User: How can a small protein grip a mostly helical surface where charged side chains lie beside greasy ones? The target is a bAvd-like domain-containing protein from the Parcubacteria group, possibly a single domain of it.

Target sequence: MQKIKSVYIFWYSIYHLVPKTHRYTLALKIDTLFIELIEMSASASFVQKHDKIPYLRTAIRKLDTLKILLMVLWETRSIDTKKYELLSTPLDEIGKMLGGWLGQTEKASEISSRSRE

Starting 66-residue minibinder: SKNMSPRERAFERRIKRLKKSGTPLAKKVLRAIAKFEKRNPGMAKDEESLQELFLILDEVEKTENQ

Co-folded model of the target and the binder:
């Protein structure tokens, strides 16, 4: 949670450096996905274990889309390599955290399938 | 003869078009989409997943003017 907010705060601080007319719609989509990622991750915290699964899967999907759009933004020279790495590195870490959280939640939800694993 | 929805067929058409373009960006995006599909299974059954993939393709096609 806190890491997702920190990455968004950094994105927000550099958002204005993206050319408005050149890549304006792309930057807006990225900003929307950041907000949706925060919302889905927060929602997963508010619900019981098995109910977390749809929120966690949606959060992972939003994150993976966000990472691809950031790559396109970088490939089009709308942000430099340093800024791209400052975004992509913590987003990779967040992806591992969300994947682990989903895996733990799925295990906890599969009570009837206890096969020593 | 497949049980694909119209949107699934549209997605496949756009993927084929991206494969034919052969640009460095297209290749990178195709690899990223394959990774996306691996991590997000069941996307063909999930309209929101298709919407996310269409977002990606929309931006790539706008970027490629070739």
């Amino acid at each position: 949670m806190q890491k997702i907010k920190s990455v968004y705060i950094f994105w927000y601080s550099i958002y204005h450096l993206v050319p408005k007319t050149h890549r304006y719609t792309l930057a807006l989509k990225i900003d929307t996905l950041f907000i949706e990622l925060i919302e889905m991750s927060a929602s997963a915290s508010f619900v019981q274990k098995h109910d977390k699964i749809p929120y966690l899967r949606t959060a992972i999907r939003k994150l993976d889309t966000l990472k691809i759009l950031l790559m396109v933004l970088w490939e089009t020279r709308s942000i430099d390599t340093k800024k791209y790495e400052l975004l992509s590195t913590p987003l990779d870490e967040i992806g591992k955290m969300l994947g682990g959280w989903l895996g733990q939640t799925e295990k906890a939800s599969e009570i009837s399938s206890r096969s020593r694993e | 003869s497949k049980n694909m929805s119209p949107r699934e067929r549209a997605f496949e058409r756009r993927i084929k078009r991206l494969k034919k373009s052969g640009t460095p960006l297209a290749k990178k995006v195709l690899r990223a989409i394959a990774k996306f599909e691996k991590r997000n299974p069941g996307m063909a059954k999930d309209e929101e997943s298709l919407q996310e993939l269409f977002l990606i393709l929309d931006e790539v096609e706008k970027t490629e003017n070739q």

Model: It has to cover the nonpolar patches without leaving buried charges unpaired. All structures and binding effects here are computed, not measured. Each step mutates the reference, the best design so far, and replaces it only if predicted to be better.

User: Is the E48Q, E52A variant predicted to bind less well than the starting design?

Model: No, comparable binding is predicted. Both positions lie in binder helix 3. Gln48 gives up salt bridges to target Arg61 and Lys62 but still rests against Arg61, while Ala52 loses Lys62 and keeps only packing on target Thr65. Removing an acid near target Glu36 may offset the losses.

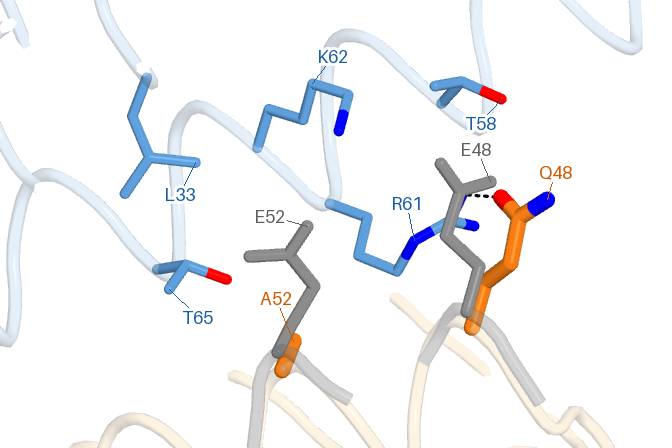
E48Q and E52A near target Arg61, Lys62 and Thr65, with old side chains gray, new ones orange and target residues blue. The close-ups each come from a single predicted structure, whose polar contacts are dashed; the text counts only contacts that most of the models share.

User: Are S49D and E59W expected to increase affinity?

Model: No, a large decrease is expected. In helix 3, Asp49 turns a hydrogen bond with target Arg61 into a salt bridge, and Trp59 extends from target Leu26 to His22 and Thr25. Binder Arg39 leaves target Gly95, but the contacts hardly explain such a drop.

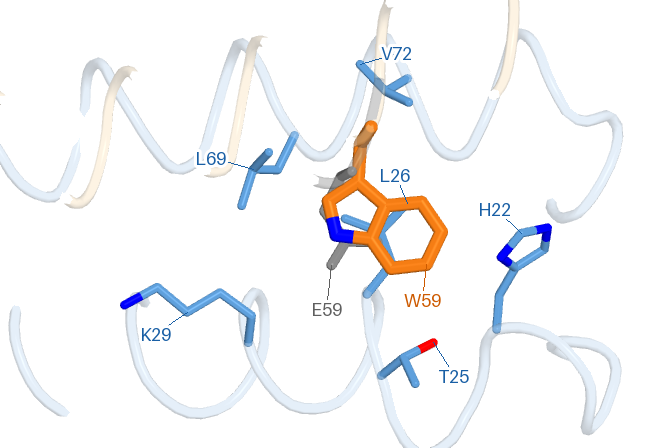
E59W beside target His22, Thr25 and Leu26.

User: Would you expect F36Y and K62R to destabilise the complex?

Model: No, it is likely stabilised, and this becomes the reference. Tyr36 in helix 2 keeps the phenylalanine's packing on target Arg61, Asp64 and Ile68. Arg62 in helix 3 settles against target Thr25, which the lysine only grazed, despite nearing target Lys29. Some polar links to target Arg61 and Lys62 disappear, and neither mutation can be credited alone.

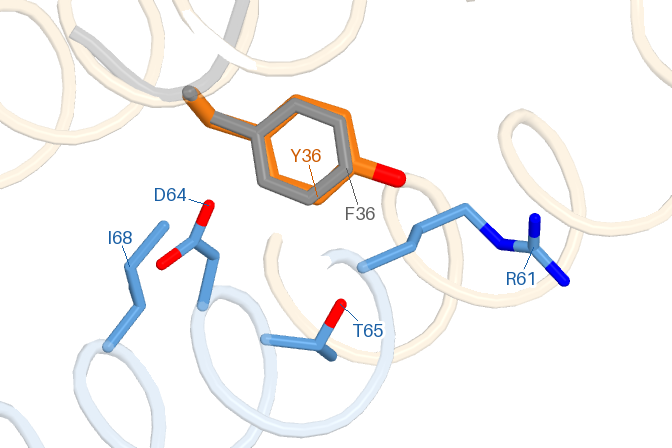
F36Y among target Arg61, Asp64 and Ile68.

User: Would one anticipate L25Y, S49N and L55Y together to weaken predicted binding?

Model: Yes, much weaker binding is predicted. Tyr25 in helix 2 still touches target Glu75, and Asn49 hydrogen-bonds to target Arg61. Tyr55 in helix 3 keeps target Lys29 and adds Leu69 and the backbone of Thr25 and Leu26. However, binder Lys28 loses its packing on target Met71 and Glu75, so the larger rings may disturb the fit.

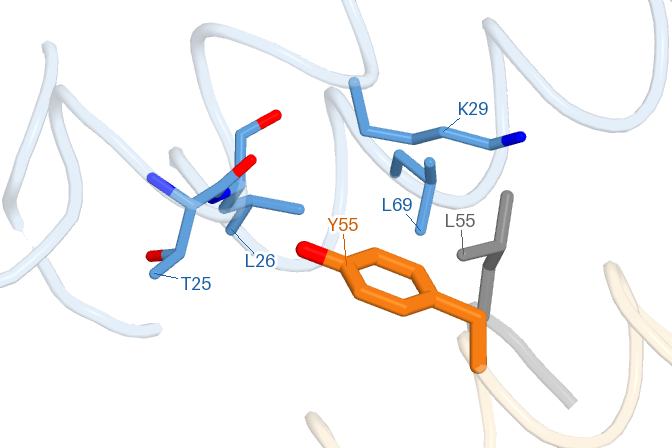
L55Y beside target Thr25, Leu26, Lys29 and Leu69.

User: Are R39K, A44S and E52A expected to raise affinity?

Model: No, a steep fall is expected. Lys39 in helix 2 keeps the salt bridge to target Asp64 but leaves Ile60, and loop position 44 makes no lasting contact either way. Ala52 forfeits salt bridges to target Arg61 and Lys62 and a hydrogen bond to Thr65. Since E52A was tolerated earlier, any cost seems to depend on the surrounding sequence.

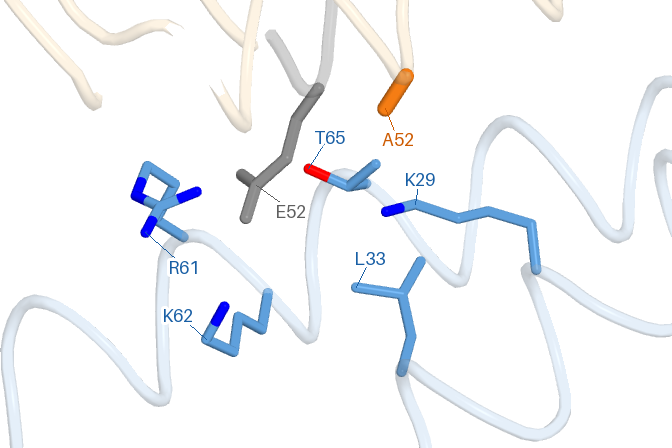
E52A near target Arg61, Lys62 and Thr65.

User: Would you expect A32R, N40H and I56V to destabilise the complex?

Model: No, stability likely stays about the same. Arg32 in helix 2 reaches beyond target Ile68 to Met71, and His40 in the loop adds target Ile60 while keeping Arg61 and the hydrogen bond to Asp64. Val56 in helix 3 lets go of target Thr65, and binder Tyr36 leaves target Ile68. Gains and losses may cancel.

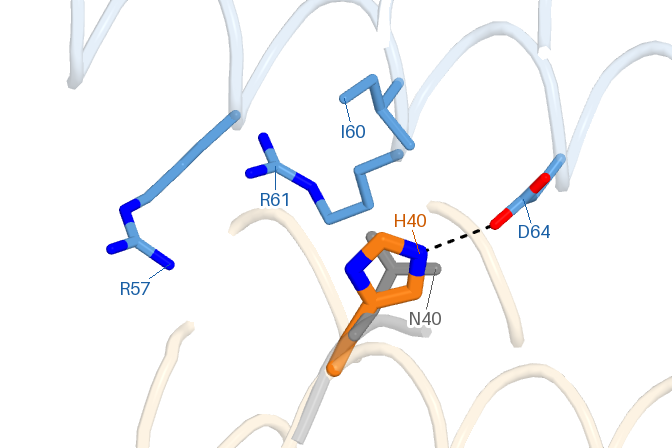
N40H near target Ile60, Arg61 and Asp64.

User: Would one anticipate poorer predicted binding with N40H, E52D and T63I?

Model: No, better binding is predicted, and all three enter the reference. His40 again adds target Ile60. The shorter Asp52 keeps its salt bridges to target Arg61 and Lys62 without lying close to Glu36, plausibly easing repulsion. Ile63 in helix 3 adds nonpolar surface, touching target His22 as well as Thr76. Their separate contributions are unresolved.

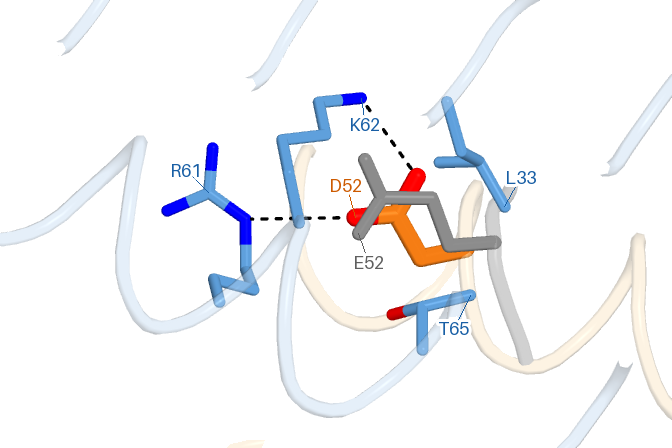
E52D beside target Arg61, Lys62 and Thr65.

User: Are A32G, Y36A and D52K expected to increase affinity?

Model: No, a large decrease is expected. Gly32 scarcely reaches target Ile68, and Ala36 loses both that residue and Arg61. Lys52 touches target Leu33 but replaces the salt bridges with a positive charge near target Lys62. Lost packing and reversed charge probably both matter.

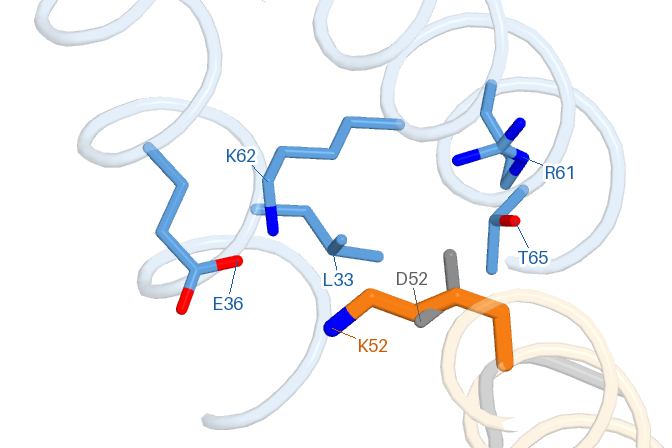
D52K among target Leu33, Glu36, Arg61 and Lys62.

User: Would you expect A32R and I56V to destabilise the complex?

Model: No, stability is likely unchanged. Arg32 adds target Met71 and a hydrogen bond to target Tyr84, but binder Tyr36 again leaves target Ile68. Val56 loses target Thr65 yet holds Ile68 and Leu69, which may be the more important partners.

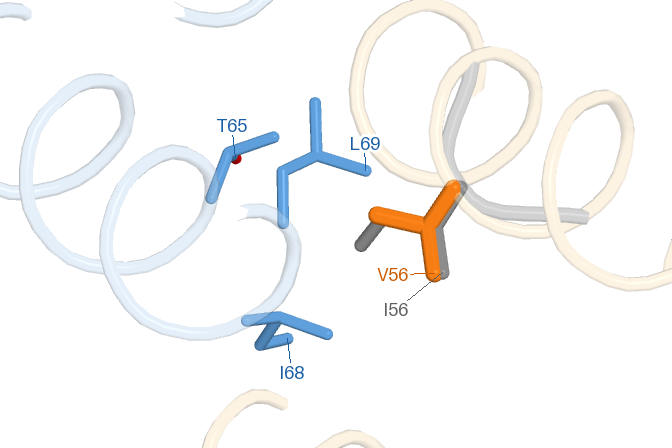
I56V beside target Thr65, Ile68 and Leu69.

User: Is the R39Y, Q66T variant predicted to bind less well?

Model: Yes, weaker binding is predicted. Tyr39 cannot make arginine's salt bridge to target Asp64 and finds no stable substitute. Thr66, at the binder's tail, gives up only faint contact with target Thr21 and His22, so the lost charge pair is the likelier cause.

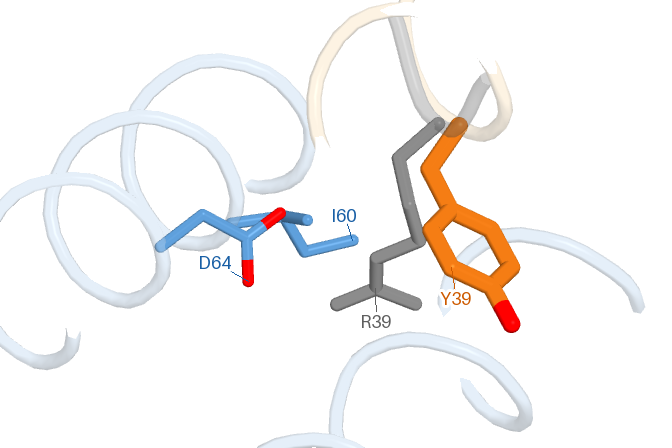
R39Y near target Ile60 and Asp64.

User: Are A32R and L55G expected to improve affinity?

Model: No, little change is expected. Arg32 once more gains target Met71 while binder Tyr36 loses target Ile68, suggesting a trade between neighbours. Gly55 nearly abandons target Lys29, and binder Glu59 loses its salt bridge to that lysine.

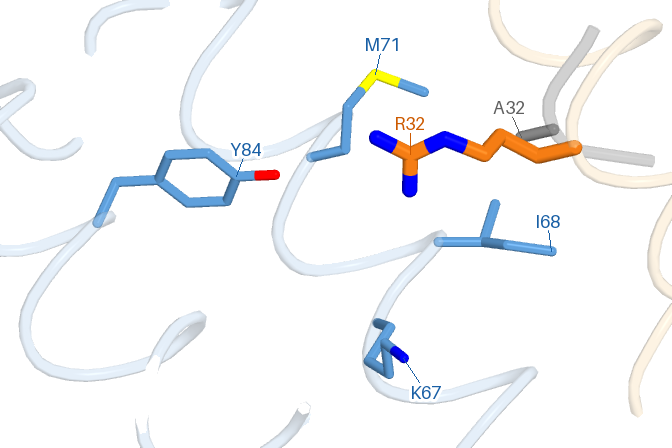
A32R near target Ile68, Met71 and Tyr84.

User: Would you expect L55G with I56V to destabilise the complex?

Model: No, its stability likely holds. Contact with target Lys29 and Thr65 fades, and binder Tyr36 leaves target Arg61, but Val56 still covers target Ile68 and Leu69. With no Arg32 to compensate, this suggests that Leu55 contributes little.

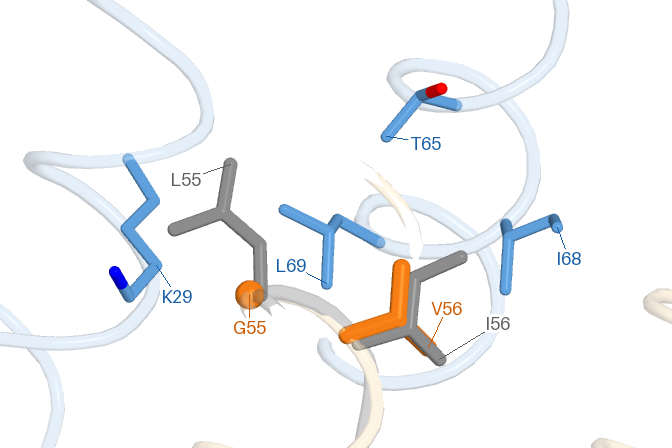
I56V and L55G near target Lys29, Thr65, Ile68 and Leu69.

User: Would one anticipate a drop in predicted binding from H40F and I63Q?

Model: Yes, far weaker binding is predicted. Phe40 keeps target Ile60 but loses Arg61 and, lacking a polar group, the hydrogen bond to Asp64. Gln63 stays on target Thr76 and swaps packing on His22 for a hydrogen bond. Either change could be responsible.

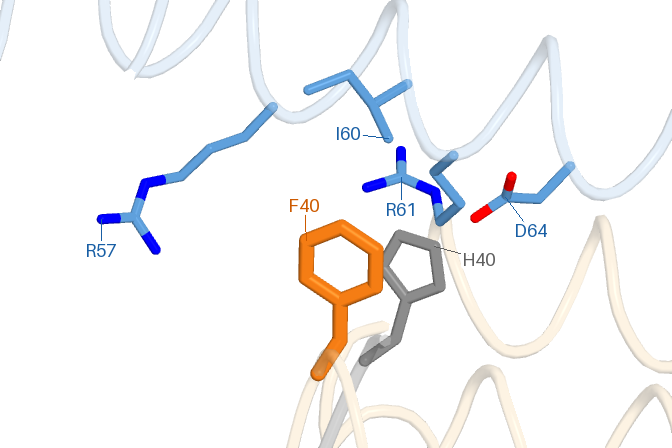
H40F near target Ile60, Arg61 and Asp64.

User: Are S49A and D52I expected to increase affinity?

Model: No, a sharp decrease is expected. Position 49 only brushes target Arg61 before and after. Ile52 packs against target Arg61 and Thr65 but cannot pair with the charges of Arg61 and Lys62, probably the main cost in this reference.

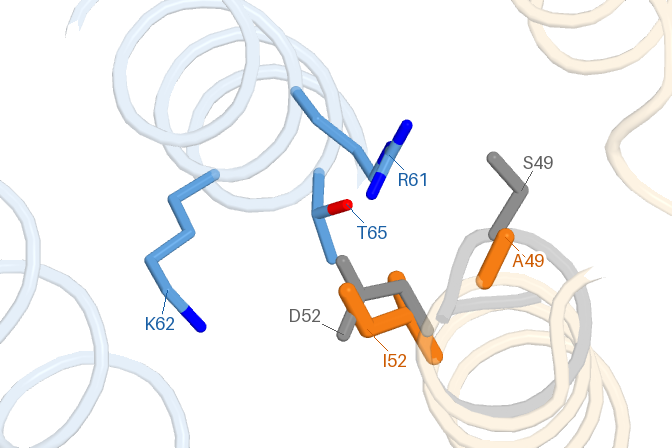
D52I and S49A beside target Arg61, Lys62 and Thr65.

User: Would you expect E48L and D52E to destabilise the complex?

Model: Yes, it is likely destabilised. Leu48 trades its salt bridge to target Arg61 for packing. Glu52 still pairs with target Lys62, but no longer with Arg61, and again approaches target Glu36. Arg61 thus loses its acidic partners, which may compound that repulsion.

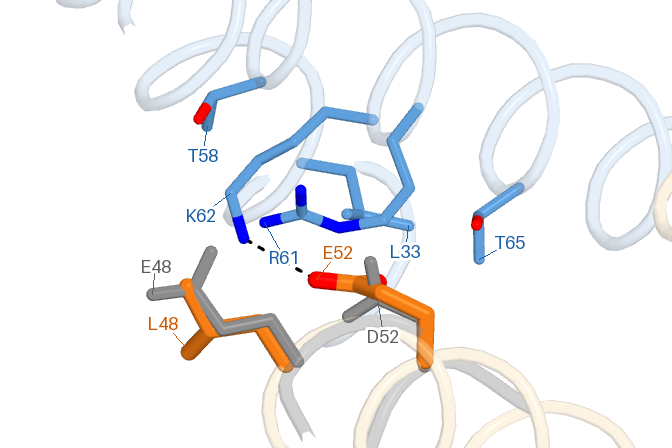
D52E and E48L near target Arg61, Lys62 and Thr65.

User: Would one anticipate V29I and I56Y to weaken predicted binding?

Model: Yes, much weaker binding is predicted. Ile29 in helix 2 firms up contact with target Val72. Tyr56 keeps target Leu69 but moves from Thr65 and Ile68 toward Val72, while binder Glu59 loses target Thr25 and Lys29. The ring may be too bulky for a spot that accepts isoleucine or valine.

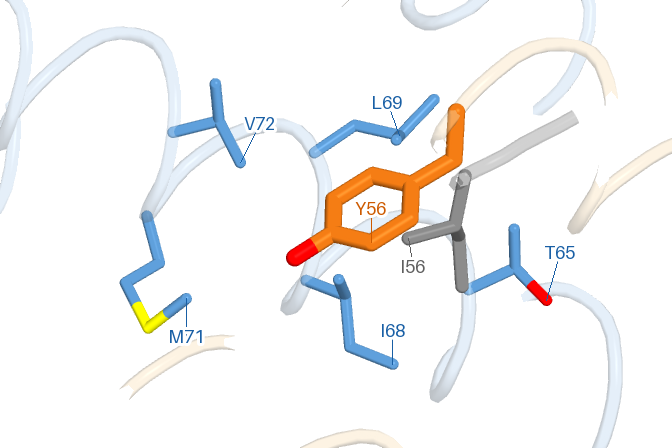
I56Y among target Thr65, Ile68, Leu69 and Val72.

User: Are Y36L, D52A and R62K expected to raise affinity?

Model: No, a large drop is expected. Leu36 keeps target Asp64 and Ile68 but misses Arg61, and Ala52 loses its salt bridges. Lys62 on the binder retains none of arginine's hydrogen bonds to target His22, Thr25 and the Thr21 backbone, perhaps because it lacks the broad guanidinium group.

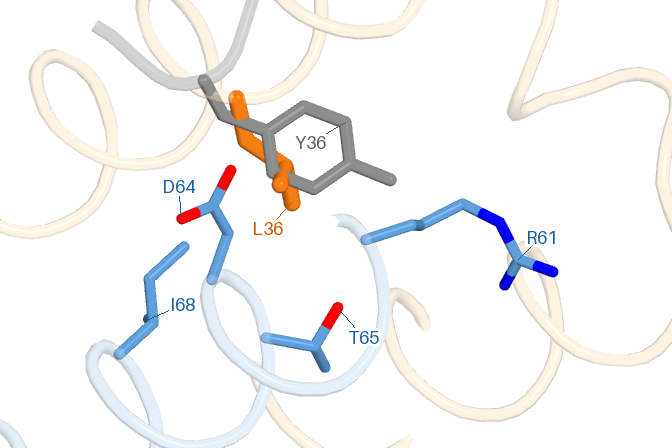
Y36L near target Arg61, Asp64 and Ile68.

User: Would you expect L55K, I56R and I63F to destabilise the complex?

Model: Yes, likely severely, and the binder shifts position. Lys55 leaves target Lys29, and Phe63 leaves target His22 and Thr76. Arg56 deserts target Thr65, Ile68 and Leu69 to hydrogen-bond with Thr21 and His22. A charge probably suits that greasy patch poorly, though the shift obscures individual effects.

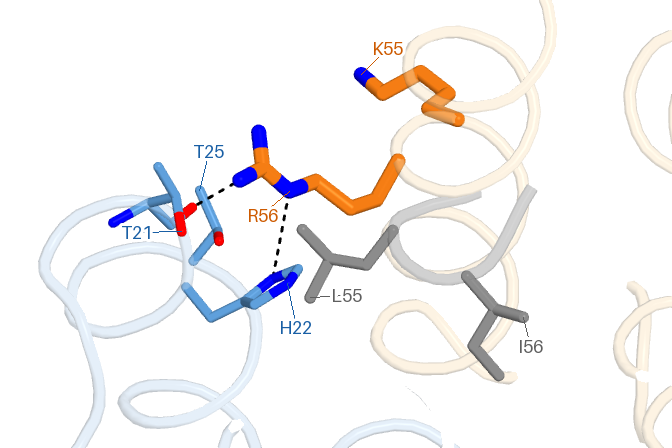
I56R and L55K with target Thr21, His22 and Thr25, the old binder overlaid on the new pose.

User: Is the V29I, I33E variant predicted to bind less well?

Model: Yes, far weaker binding is predicted. Ile29, like the valine, only skims target Met71 and Val72. Glu33 in helix 2 loses a faint contact with target Ile68, and binder Lys28 leaves target Met71. These small changes explain little; the new charge might disturb the binder's own packing.

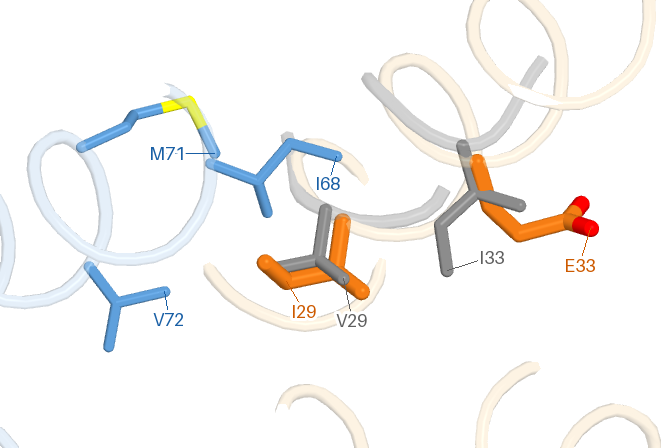
V29I and I33E near target Ile68, Met71 and Val72.

User: Which design comes out best overall?

Model: The one carrying F36Y, N40H, E52D, K62R and T63I, predicted to bind far better than the start, with a confidently modelled interface.

Its sequence is: SKNMSPRERAFERRIKRLKKSGTPLAKKVLRAIAKYEKRHPGMAKDEESLQDLFLILDEVERIENQ

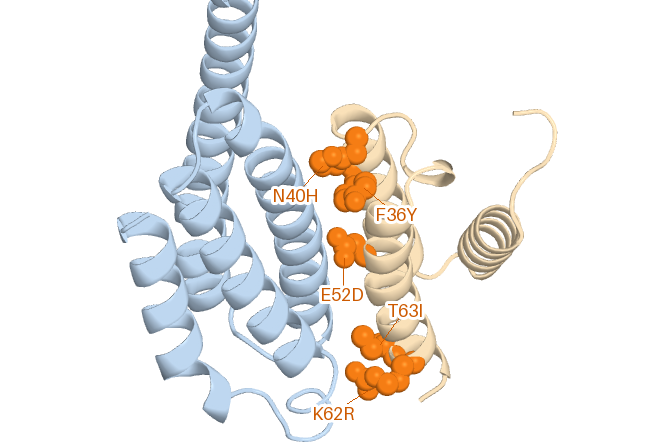
The whole final complex, target pale blue and binder pale orange, with side chains that differ from the start as orange spheres.

User: What does this target want from a binder?

Model: The predictions favor a compact, branched nonpolar residue at binder position 56 over target Ile68 and Leu69, and an aromatic at 36 spanning target Arg61, Asp64 and Ile68. Around these, they favor acids at 48 and 52, preferably aspartate at 52, facing target Arg61 and Lys62. Target Asp64 appears to want a positive charge at 39 and a hydrogen-bonding residue such as histidine at 40. Binder Arg62 and Ile63 suit the region of target His22, while Leu25 and Lys28 cover target Glu75.

Position 32 seems to accept arginine, and 55 glycine, without gain. Designs fare poorly in the predictions with bulky rings at 55, 56 or 59, a charge at 33 or 56, or the loss of Asp52's acid. Those mutations all come in combinations, so they are cautions rather than isolated effects.